# A nanobody against the bacterial putative oxidoreductase YhhX

The starting design, a 112-residue nanobody, sat against YhhX using all three CDR loops and part of its framework. All structures and binding changes described here were predicted by computation, and none was observed in an experiment.

Target sequence, possibly a single domain: MLTIAYIGNGKSANRYHLPFSLKLKDKIKVKTIYSRTKTTAWKRIEGVHYTTDINDIYNDPEIQLVVVSTPSSLHFQIGKAVLEHGKNALIEKPFTETYQEAKELFDLAKSKGLLVQCYQNRRYNSDF

Starting nanobody, numbered sequentially rather than by an antibody scheme: EVQLVESGGGLVQAGGSLRLSCVASGITLSDIQNAWYRQPPGNERDWVATIFVDAPYYADSVKGRFTVSRDNAKNTLYLQMNSLEPEDTATYYCWDVKNKIWGQGTLVTVSS

Predicted structure:
């Protein structure tokens, strides 16, 4: 069972489409959803912990993969923090603002034995 | 004793094939994520391949030539390496994400 968390706005929680979802949907548990604002998600998912404290994700050893769906200006900062806390990252397109930021994230993931990937929230990109 | 033990390395001619095995003992391999890395002589350790749940991922340099797989019944991670090139010469390590351990490595030498 792959335990995942989301860092982003509440809309992502109700409409997420993981790159792996066509092959992994019976093996995924969504545990925690972080958003910066307290407001209503589109629709709350039963059994999911909603938080405004990002450390509920970073400090939870059960969480193995974090989906980053924040505004793109935050992708590098948050992606880096996710990897630094020992978790795999999937970052919504666009991956980062610069090539050097992308290279830094890939190099960090390699050094820690972790996976970092870009994904697009469309079906034809799910083959990653 | 908890360890990962790689085997299957050796000397092979360019264009040849090798199959590496990584057997876990004292622990069960992660059913979520395992990876192969390699360290060429005098260089840093580079990512080669990851199996994530049931999906394989490859570095561009090995895509189409290498195949990663896992046999949970045998507690073993595999790397099938075809069409080997001299640039593939390295010590190959397996990595288990759940237990945060590396194997001891197995040397692959590809001669021209």
């Amino acid at each position: 069972m792959l335990t995942i968390a989301y860092i982003g706005n509440g809309k992502s929680a109700n409409r997420y489409h993981l790159p792996f979802s066509l092959k992994l949907k019976d093996k995924i548990k969504v545990k925690t959803i972080y958003s910066r604002t307290k407001t209503t998600a589109w629709k709350r998912i039963e059994g999911v912990h909603y938080t405004t404290d990002i450390n509920d994700i970073y400090n939870d050893p059960e969480i193995q993969l974090v989906v980053v769906s924040t505004p793109s200006s935050l992708h590098f900062q948050i992606g880096k923090a996710v990897l630094e806390h020992g978790k795999n990252a999937l970052i919504e397109k666009p991956f980062t603002e610069t090539y050097q930021e992308a290279k830094e994230l890939f190099d960090l993931a390699k050094s820690k034995g972790l996976l970092v990937q870009c994904y697009q929230n469309r079906r034809y990109n799910s083959d990653f | 004793e908890v360890q990962l033990v790689e085997s299957g390395g050796g000397l092979v001619q360019a264009g040849g094939s090798l199959r590496l095995s990584c057997v876990a003992s004292g622990i069960t391999l992660s059913d979520i994520q395992n990876a192969w890395y390699r360290q060429p002589p005098g260089n840093e350790r580079d990512w080669v391949a990851t199996i994530f749940v049931d999906a394989p991922y490859y570095a561009d340099s090995v895509k189409g030539r290498f195949t990663v797989s896992r046999d949970n019944a045998k507690n073993t991670l595999y790397l099938q390496m075809n069409s080997l090139e001299p640039e593939d010469t390295a010590t190959y390590y397996c990595w288990d994400v759940k237990n945060k351990i590396w194997g001891q490595g197995t040397l692959v030498t590809v001669s021209s």

In CDR2, F52 lay against target L2, F20 and L115, V53 against L24, and Y57 against Q117. In CDR1, I32 touched target L2 and Q33 hydrogen-bonded to N88. Framework residues Y37 and W47 met the target's helical K110, while W95 of CDR3 hydrogen-bonded to the backbone of target G113. Each design was compared with the parent sequence, meaning the best one up to that point.

## The CDR loops and the rim of the site

The first design combined D31->K, A55->L and V97->Q. Binder D31 had grazed target M1, V97 had grazed G113, and A55 had no lasting partner. The design was predicted to bind worse and could not be placed reliably. The charge reversal at 31 may have mattered, but no substitution could be singled out.

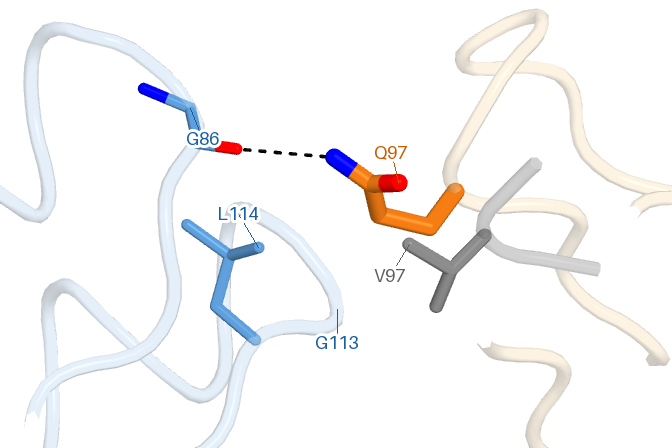
V97->Q near target G86, G113 and L114, with the old side chain gray, the new one orange and target residues blue. Here and below, any dashes link polar atoms that lie close in one sampled model; the text follows the consensus of the predictions, so the two can differ.

Next, A55->L was joined by S30->D and V97->K. Of the old residues, only V97 had reached the target, lightly, at G113. The ranking was essentially unchanged, and the parent sequence stayed. In a shifted pose, L55 met target F20 and K97 hydrogen-bonded to the G86 backbone, but binder Y37 lost its bond to the K110 backbone. Gains and losses apparently cancelled.

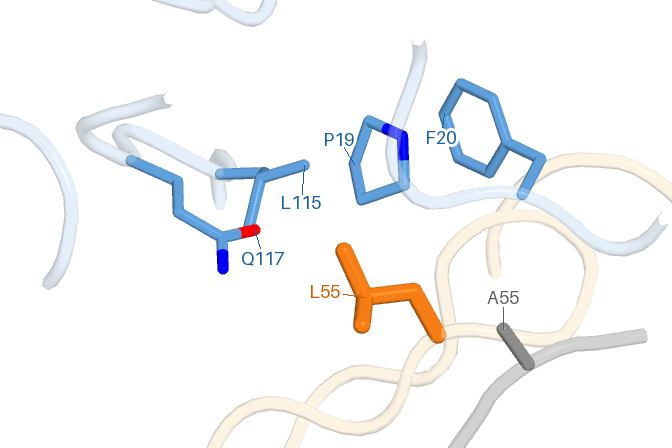
A55->L among target P19, F20, L115 and Q117.

F52->G and V53->R replaced the CDR2 residues that covered target L2, F20, L115 and L24. The calculation disfavored the pair and gave no dependable pose. Removing a ring and putting a charge beside this nonpolar patch plausibly cost hydrophobic burial.

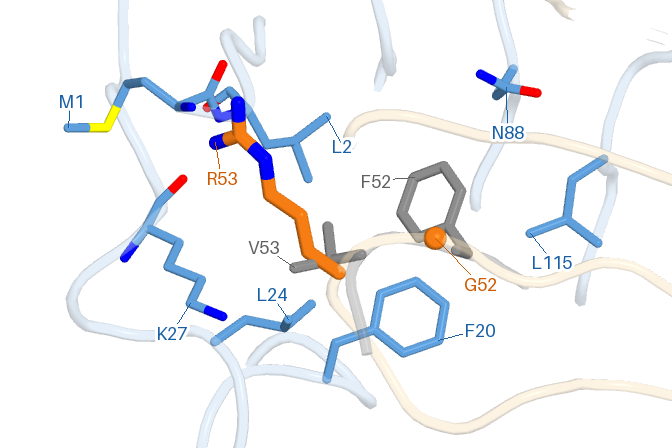
F52->G and V53->R, overlaid on the parent pose, near target L2, F20, L24 and L115.

S30->D was then tested alone, at a CDR1 position with no persistent target contact. It scored below the parent sequence, with an uncertain placement. The contacts offered no explanation, and the same aspartate had been tolerated alongside L55 and K97.

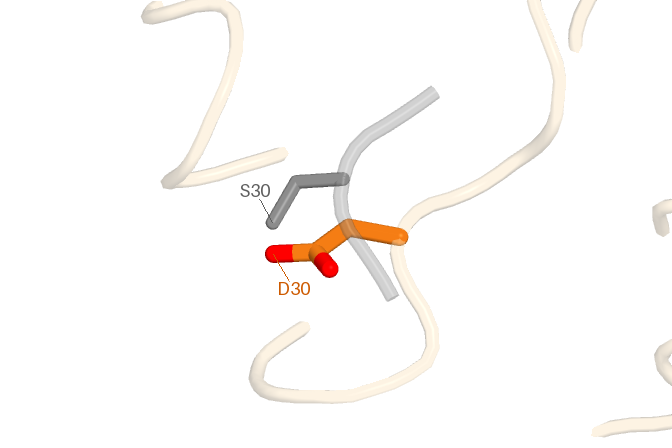
S30->D, with no target residue close enough to draw.

I32->Y put an aromatic ring where isoleucine had rested on target L2. The modelled interface deteriorated, and no clear pose emerged. Tyrosine may have been too bulky for this spot near the target's N-terminus.

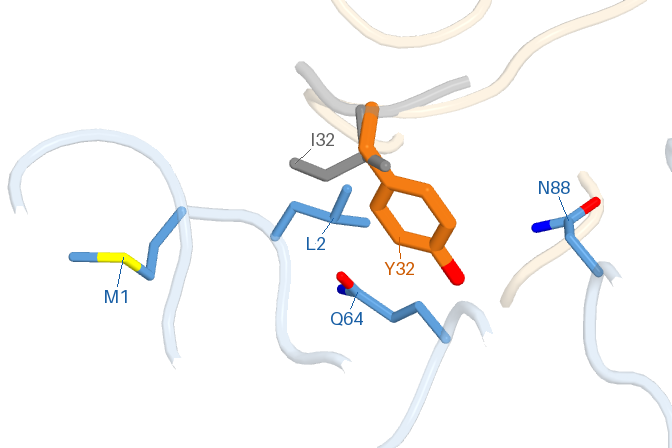
I32->Y beside target M1, L2, Q64 and N88.

## CDR2 between target K27 and L115

F52->L and D54->E altered the ring lying on target L2, F20 and L115 and an aspartate that only brushed K27. This design was predicted to bind better and became the parent sequence. L52 nestled against the target's strand residues L2 and L65, E54 formed a salt bridge with K27, and binder W47 moved from K110 to L115. Leucine probably fitted between the target's leucines, while glutamate's extra methylene brought its charge within reach of the lysine. Their separate contributions were not resolved.

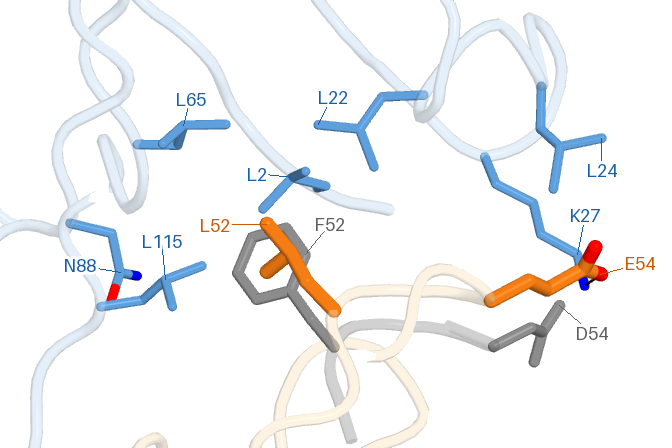
F52->L and D54->E with target L2, K27, L65 and L115.

D31->E and L52->Q changed a residue with no regular partner and the leucine on target L2 and L65. The design ranked far worse and lacked a trustworthy pose. A polar amide among leucines was the likelier cause, since burying it without hydrogen-bond partners is costly.

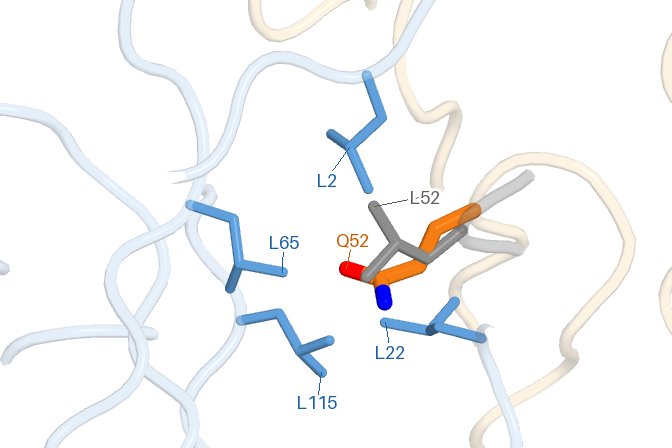
L52->Q, overlaid on the parent pose, near target L2, L22, L65 and L115.

T50->S and Y57->H involved two residues resting on target L115, with Y57 also reaching Q117. The result scored far below the parent sequence, and its position was unresolved. Both replacements were smaller and offered less nonpolar surface, which may have left L115 poorly covered.

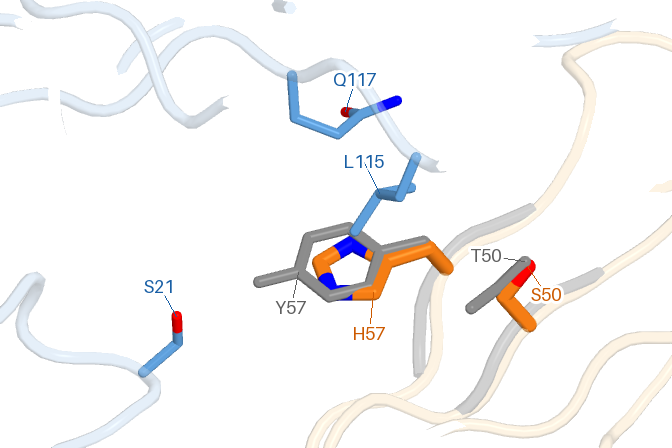
Y57->H and T50->S, overlaid on the parent pose, near target S21, L115 and Q117.

In V53->G with Y57->M, the valine had touched target L2 and K27, and the tyrosine L115 and Q117. The calculation strongly disfavored this design, yielding no settled pose. Glycine may have loosened the loop, or flexible methionine may have been a poor substitute for a flat ring.

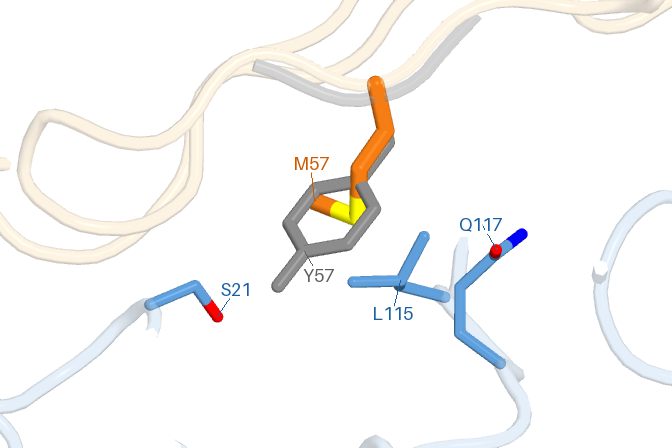
Y57->M, overlaid on the parent pose, near target S21, L115 and Q117.

## CDR1 and CDR2 along the target's strands

I32->L exchanged the residue on target M1 and L2 for its isomer. Predicted binding was far worse, with no reliable placement. Since size and polarity were preserved, isoleucine's branching near the backbone probably mattered, either for packing or for the shape of CDR1.

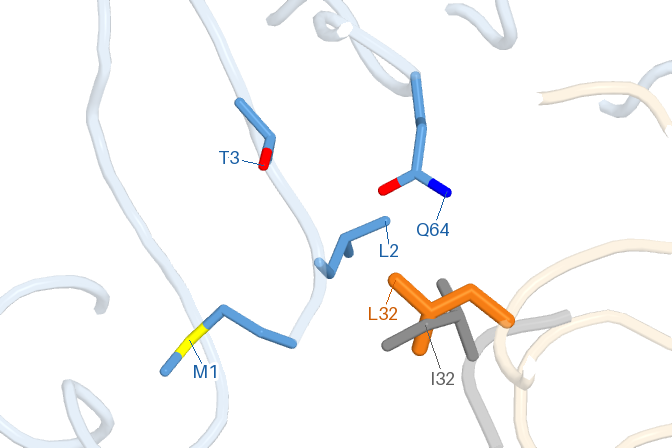
I32->L beside target M1, L2, T3 and Q64.

I32->S and L52->I changed two neighbours of target L2, which also touched M1 and L65, respectively. The modelled interface deteriorated sharply, leaving the pose in doubt. Serine gave up nonpolar surface and isoleucine moved a branch, and either could have spoiled the fit.

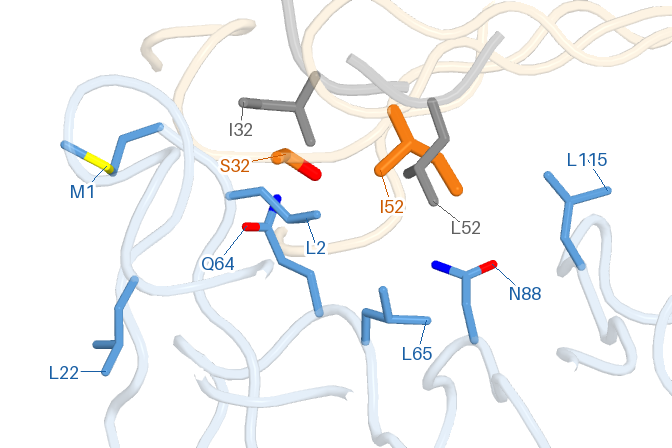
L52->I and I32->S around target M1, L2, L65 and L115.

E54->D shortened the salt-bridge partner of target K27, while Y57->D replaced the ring on L115 and Q117. The pair ranked far worse and produced no credible pose. A carboxylate against a leucine seemed especially unsuitable, although the shorter reach at 54 could also have contributed.

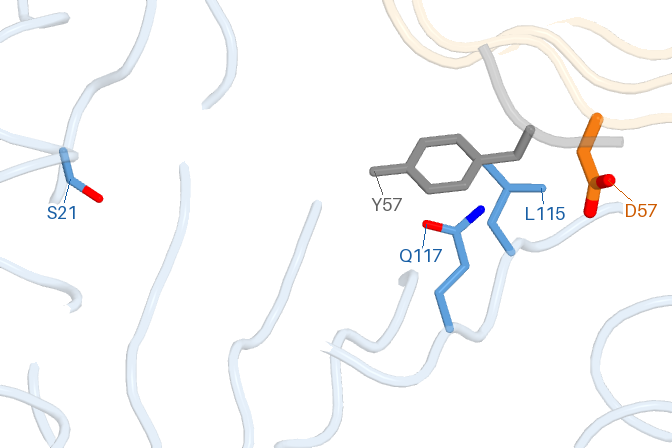
Y57->D near target S21, L115 and Q117.

The next design carried D31->G, Q33->H and T50->S. Binder D31 had no stable contact, Q33 hydrogen-bonded to target N88, and T50 lay on L115. It scored well below the parent sequence and could not be positioned with confidence. Histidine may have failed to reproduce the amide's bond, though the other substitutions confounded that reading.

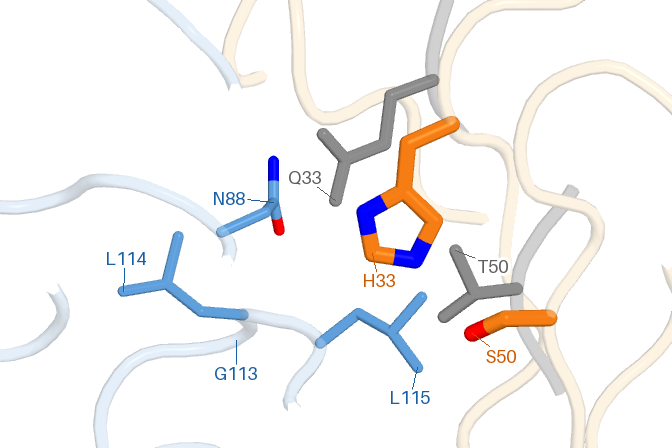
Q33->H and T50->S near target N88, G113, L114 and L115.

L52->F and E54->D restored the starting residues facing target L2, L65 and K27, and A55->G trimmed a residue without a steady partner. The design was predicted to bind much worse, with an indeterminate pose. It presumably surrendered the earlier gain, and glycine may have added unhelpful flexibility.

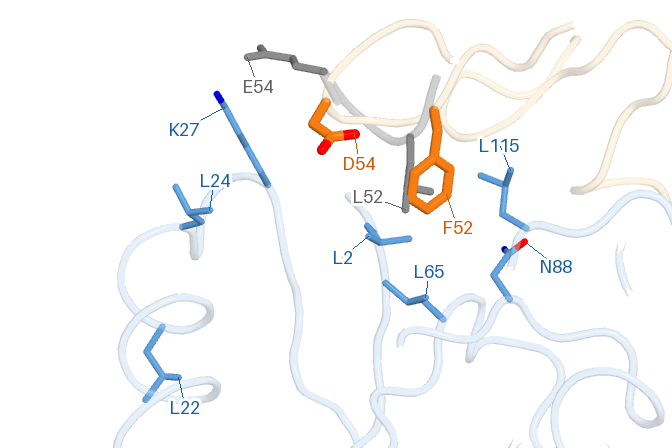
L52->F and E54->D with target L2, K27, L65 and L115.

L52->W alone placed the largest side chain where leucine had met target L2 and L65. It was heavily disfavored by the calculation, and no convincing pose was found. Hydrophobicity was evidently insufficient, and the indole probably exceeded the available space.

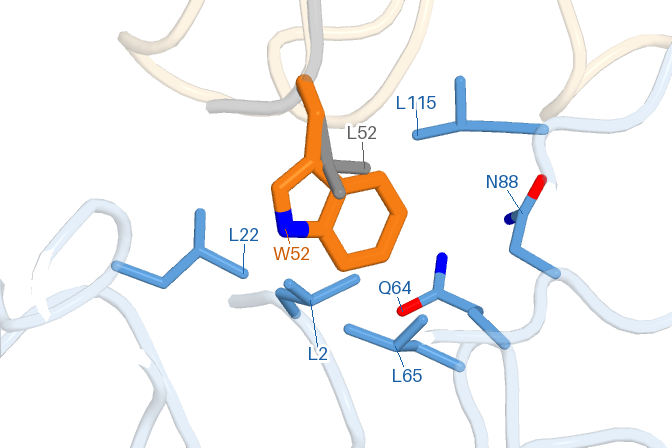
L52->W, overlaid on the parent pose, near target L2, L65, N88 and L115.

I32->L, L52->F and Y57->W together reshaped the contacts with target M1, L2, L65, L115 and Q117. This design ranked far worse, again without a secure placement. I32->L had done similar damage alone, so little could be inferred about tryptophan at 57.

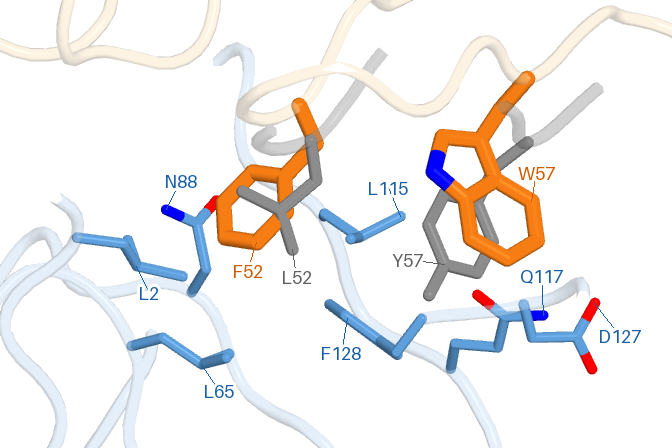
L52->F and Y57->W among target L2, L65, L115, Q117 and F128.

## Around target L115 and the neighbouring loops

V53->S, Y57->F and V97->Q came together. Binder V53 had touched target L2 and K27, Y57 had covered L115 and Q117, and V97 had skimmed G113. The modelled interface improved, and this became the parent sequence. S53 kept contact with target L2, F57 lay on L90 and L115, and Q97 lightly touched K112, G113 and L114. Binder R45 gained a backbone hydrogen bond to target K110, while D46 lost its salt bridge there and I32 moved from M1 and L2 to Q64. Dropping the hydroxyl may have let the ring settle among leucines, but that effect was not isolated.

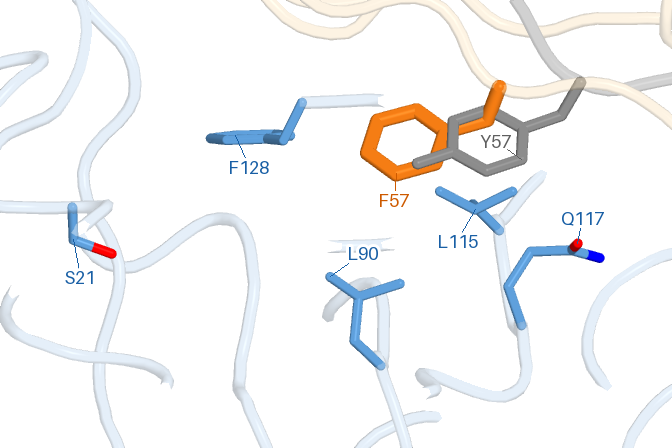
Y57->F near target L90, L115, Q117 and F128.

T50->I enlarged a CDR2 residue that now only grazed target L115. The design scored below the parent sequence and was set aside. I50 did press against L115, and binder Y58 gained a backbone hydrogen bond to Q117, but R45 lost its bond to K110 and S53 left L2. The added bulk seemingly bought local contact at the expense of the wider fit.

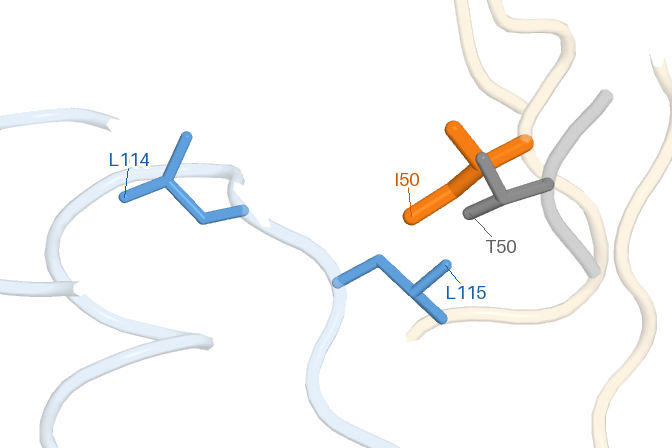
T50->I beside target L114 and L115.

A55->L lengthened a CDR2 side chain that had come to rest on target F128. It was predicted to bind better and was carried forward. L55 reached the target's strand residue I28, and binder Y58 gained a backbone hydrogen bond to Q117. Leucine probably supplied hydrophobic contact beyond alanine's reach. The benefit may have depended on context, since the two earlier combinations containing it had brought no gain.

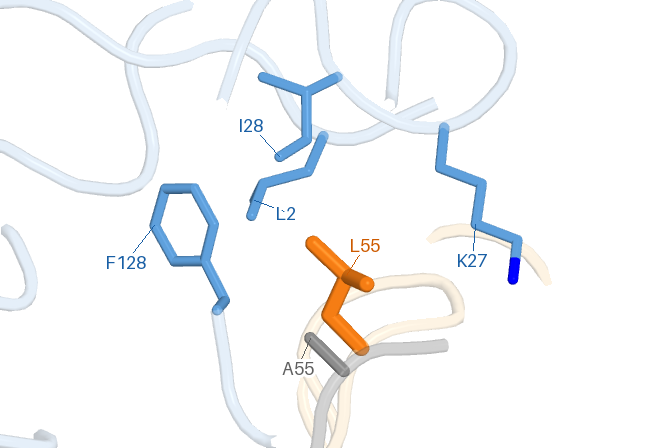
A55->L near target L2, K27, I28 and F128.

## What the target asked of a binder

The best design carried F52->L, V53->S, D54->E, A55->L, Y57->F and V97->Q. It ranked far better than the start, and its interface was predicted with confidence.

Final sequence: EVQLVESGGGLVQAGGSLRLSCVASGITLSDIQNAWYRQPPGNERDWVATILSELPFYADSVKGRFTVSRDNAKNTLYLQMNSLEPEDTATYYCWDQKNKIWGQGTLVTVSS

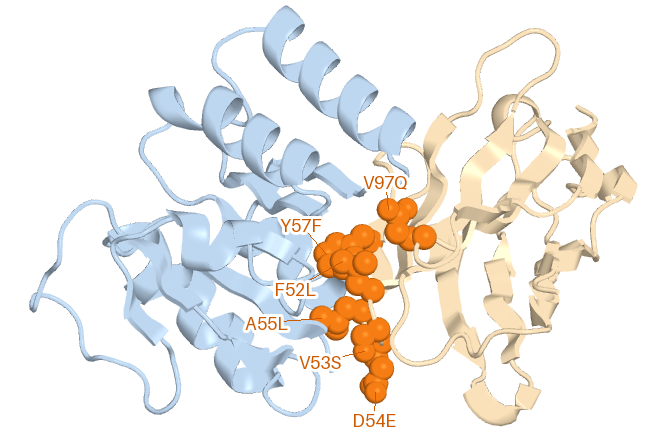
The final complex, with the target pale blue, the binder pale orange and side chains differing from the start as orange spheres.

The predictions favored a closely fitted, nonpolar CDR2 over the target's strands: leucine at 52 against L2 and L65, leucine at 55 against I28, and phenylalanine at 57 against L90, L115 and F128. Framework W47 added cover over target L115 and Q117.

Polar groups bordered this core. Binder Q33 hydrogen-bonded to target N88, Y58 through its backbone to Q117, and S53, W95 and Q97 to the backbones of M1, G113 and K112, respectively. Binder E44 and K63 formed salt bridges with target K110 and D127. E54 was retained, although its bridge to K27 was not among the final contacts.

The calculations favored keeping isoleucine at 32 and threonine at 50. They disfavored tryptophan at 52 and, in combined substitutions, polar residues at 52, an acid or a lost ring at 57, and glycine within CDR2. Overall, they favored side chains shaped to the target's leucine-rich patch over simple additions of hydrophobic bulk.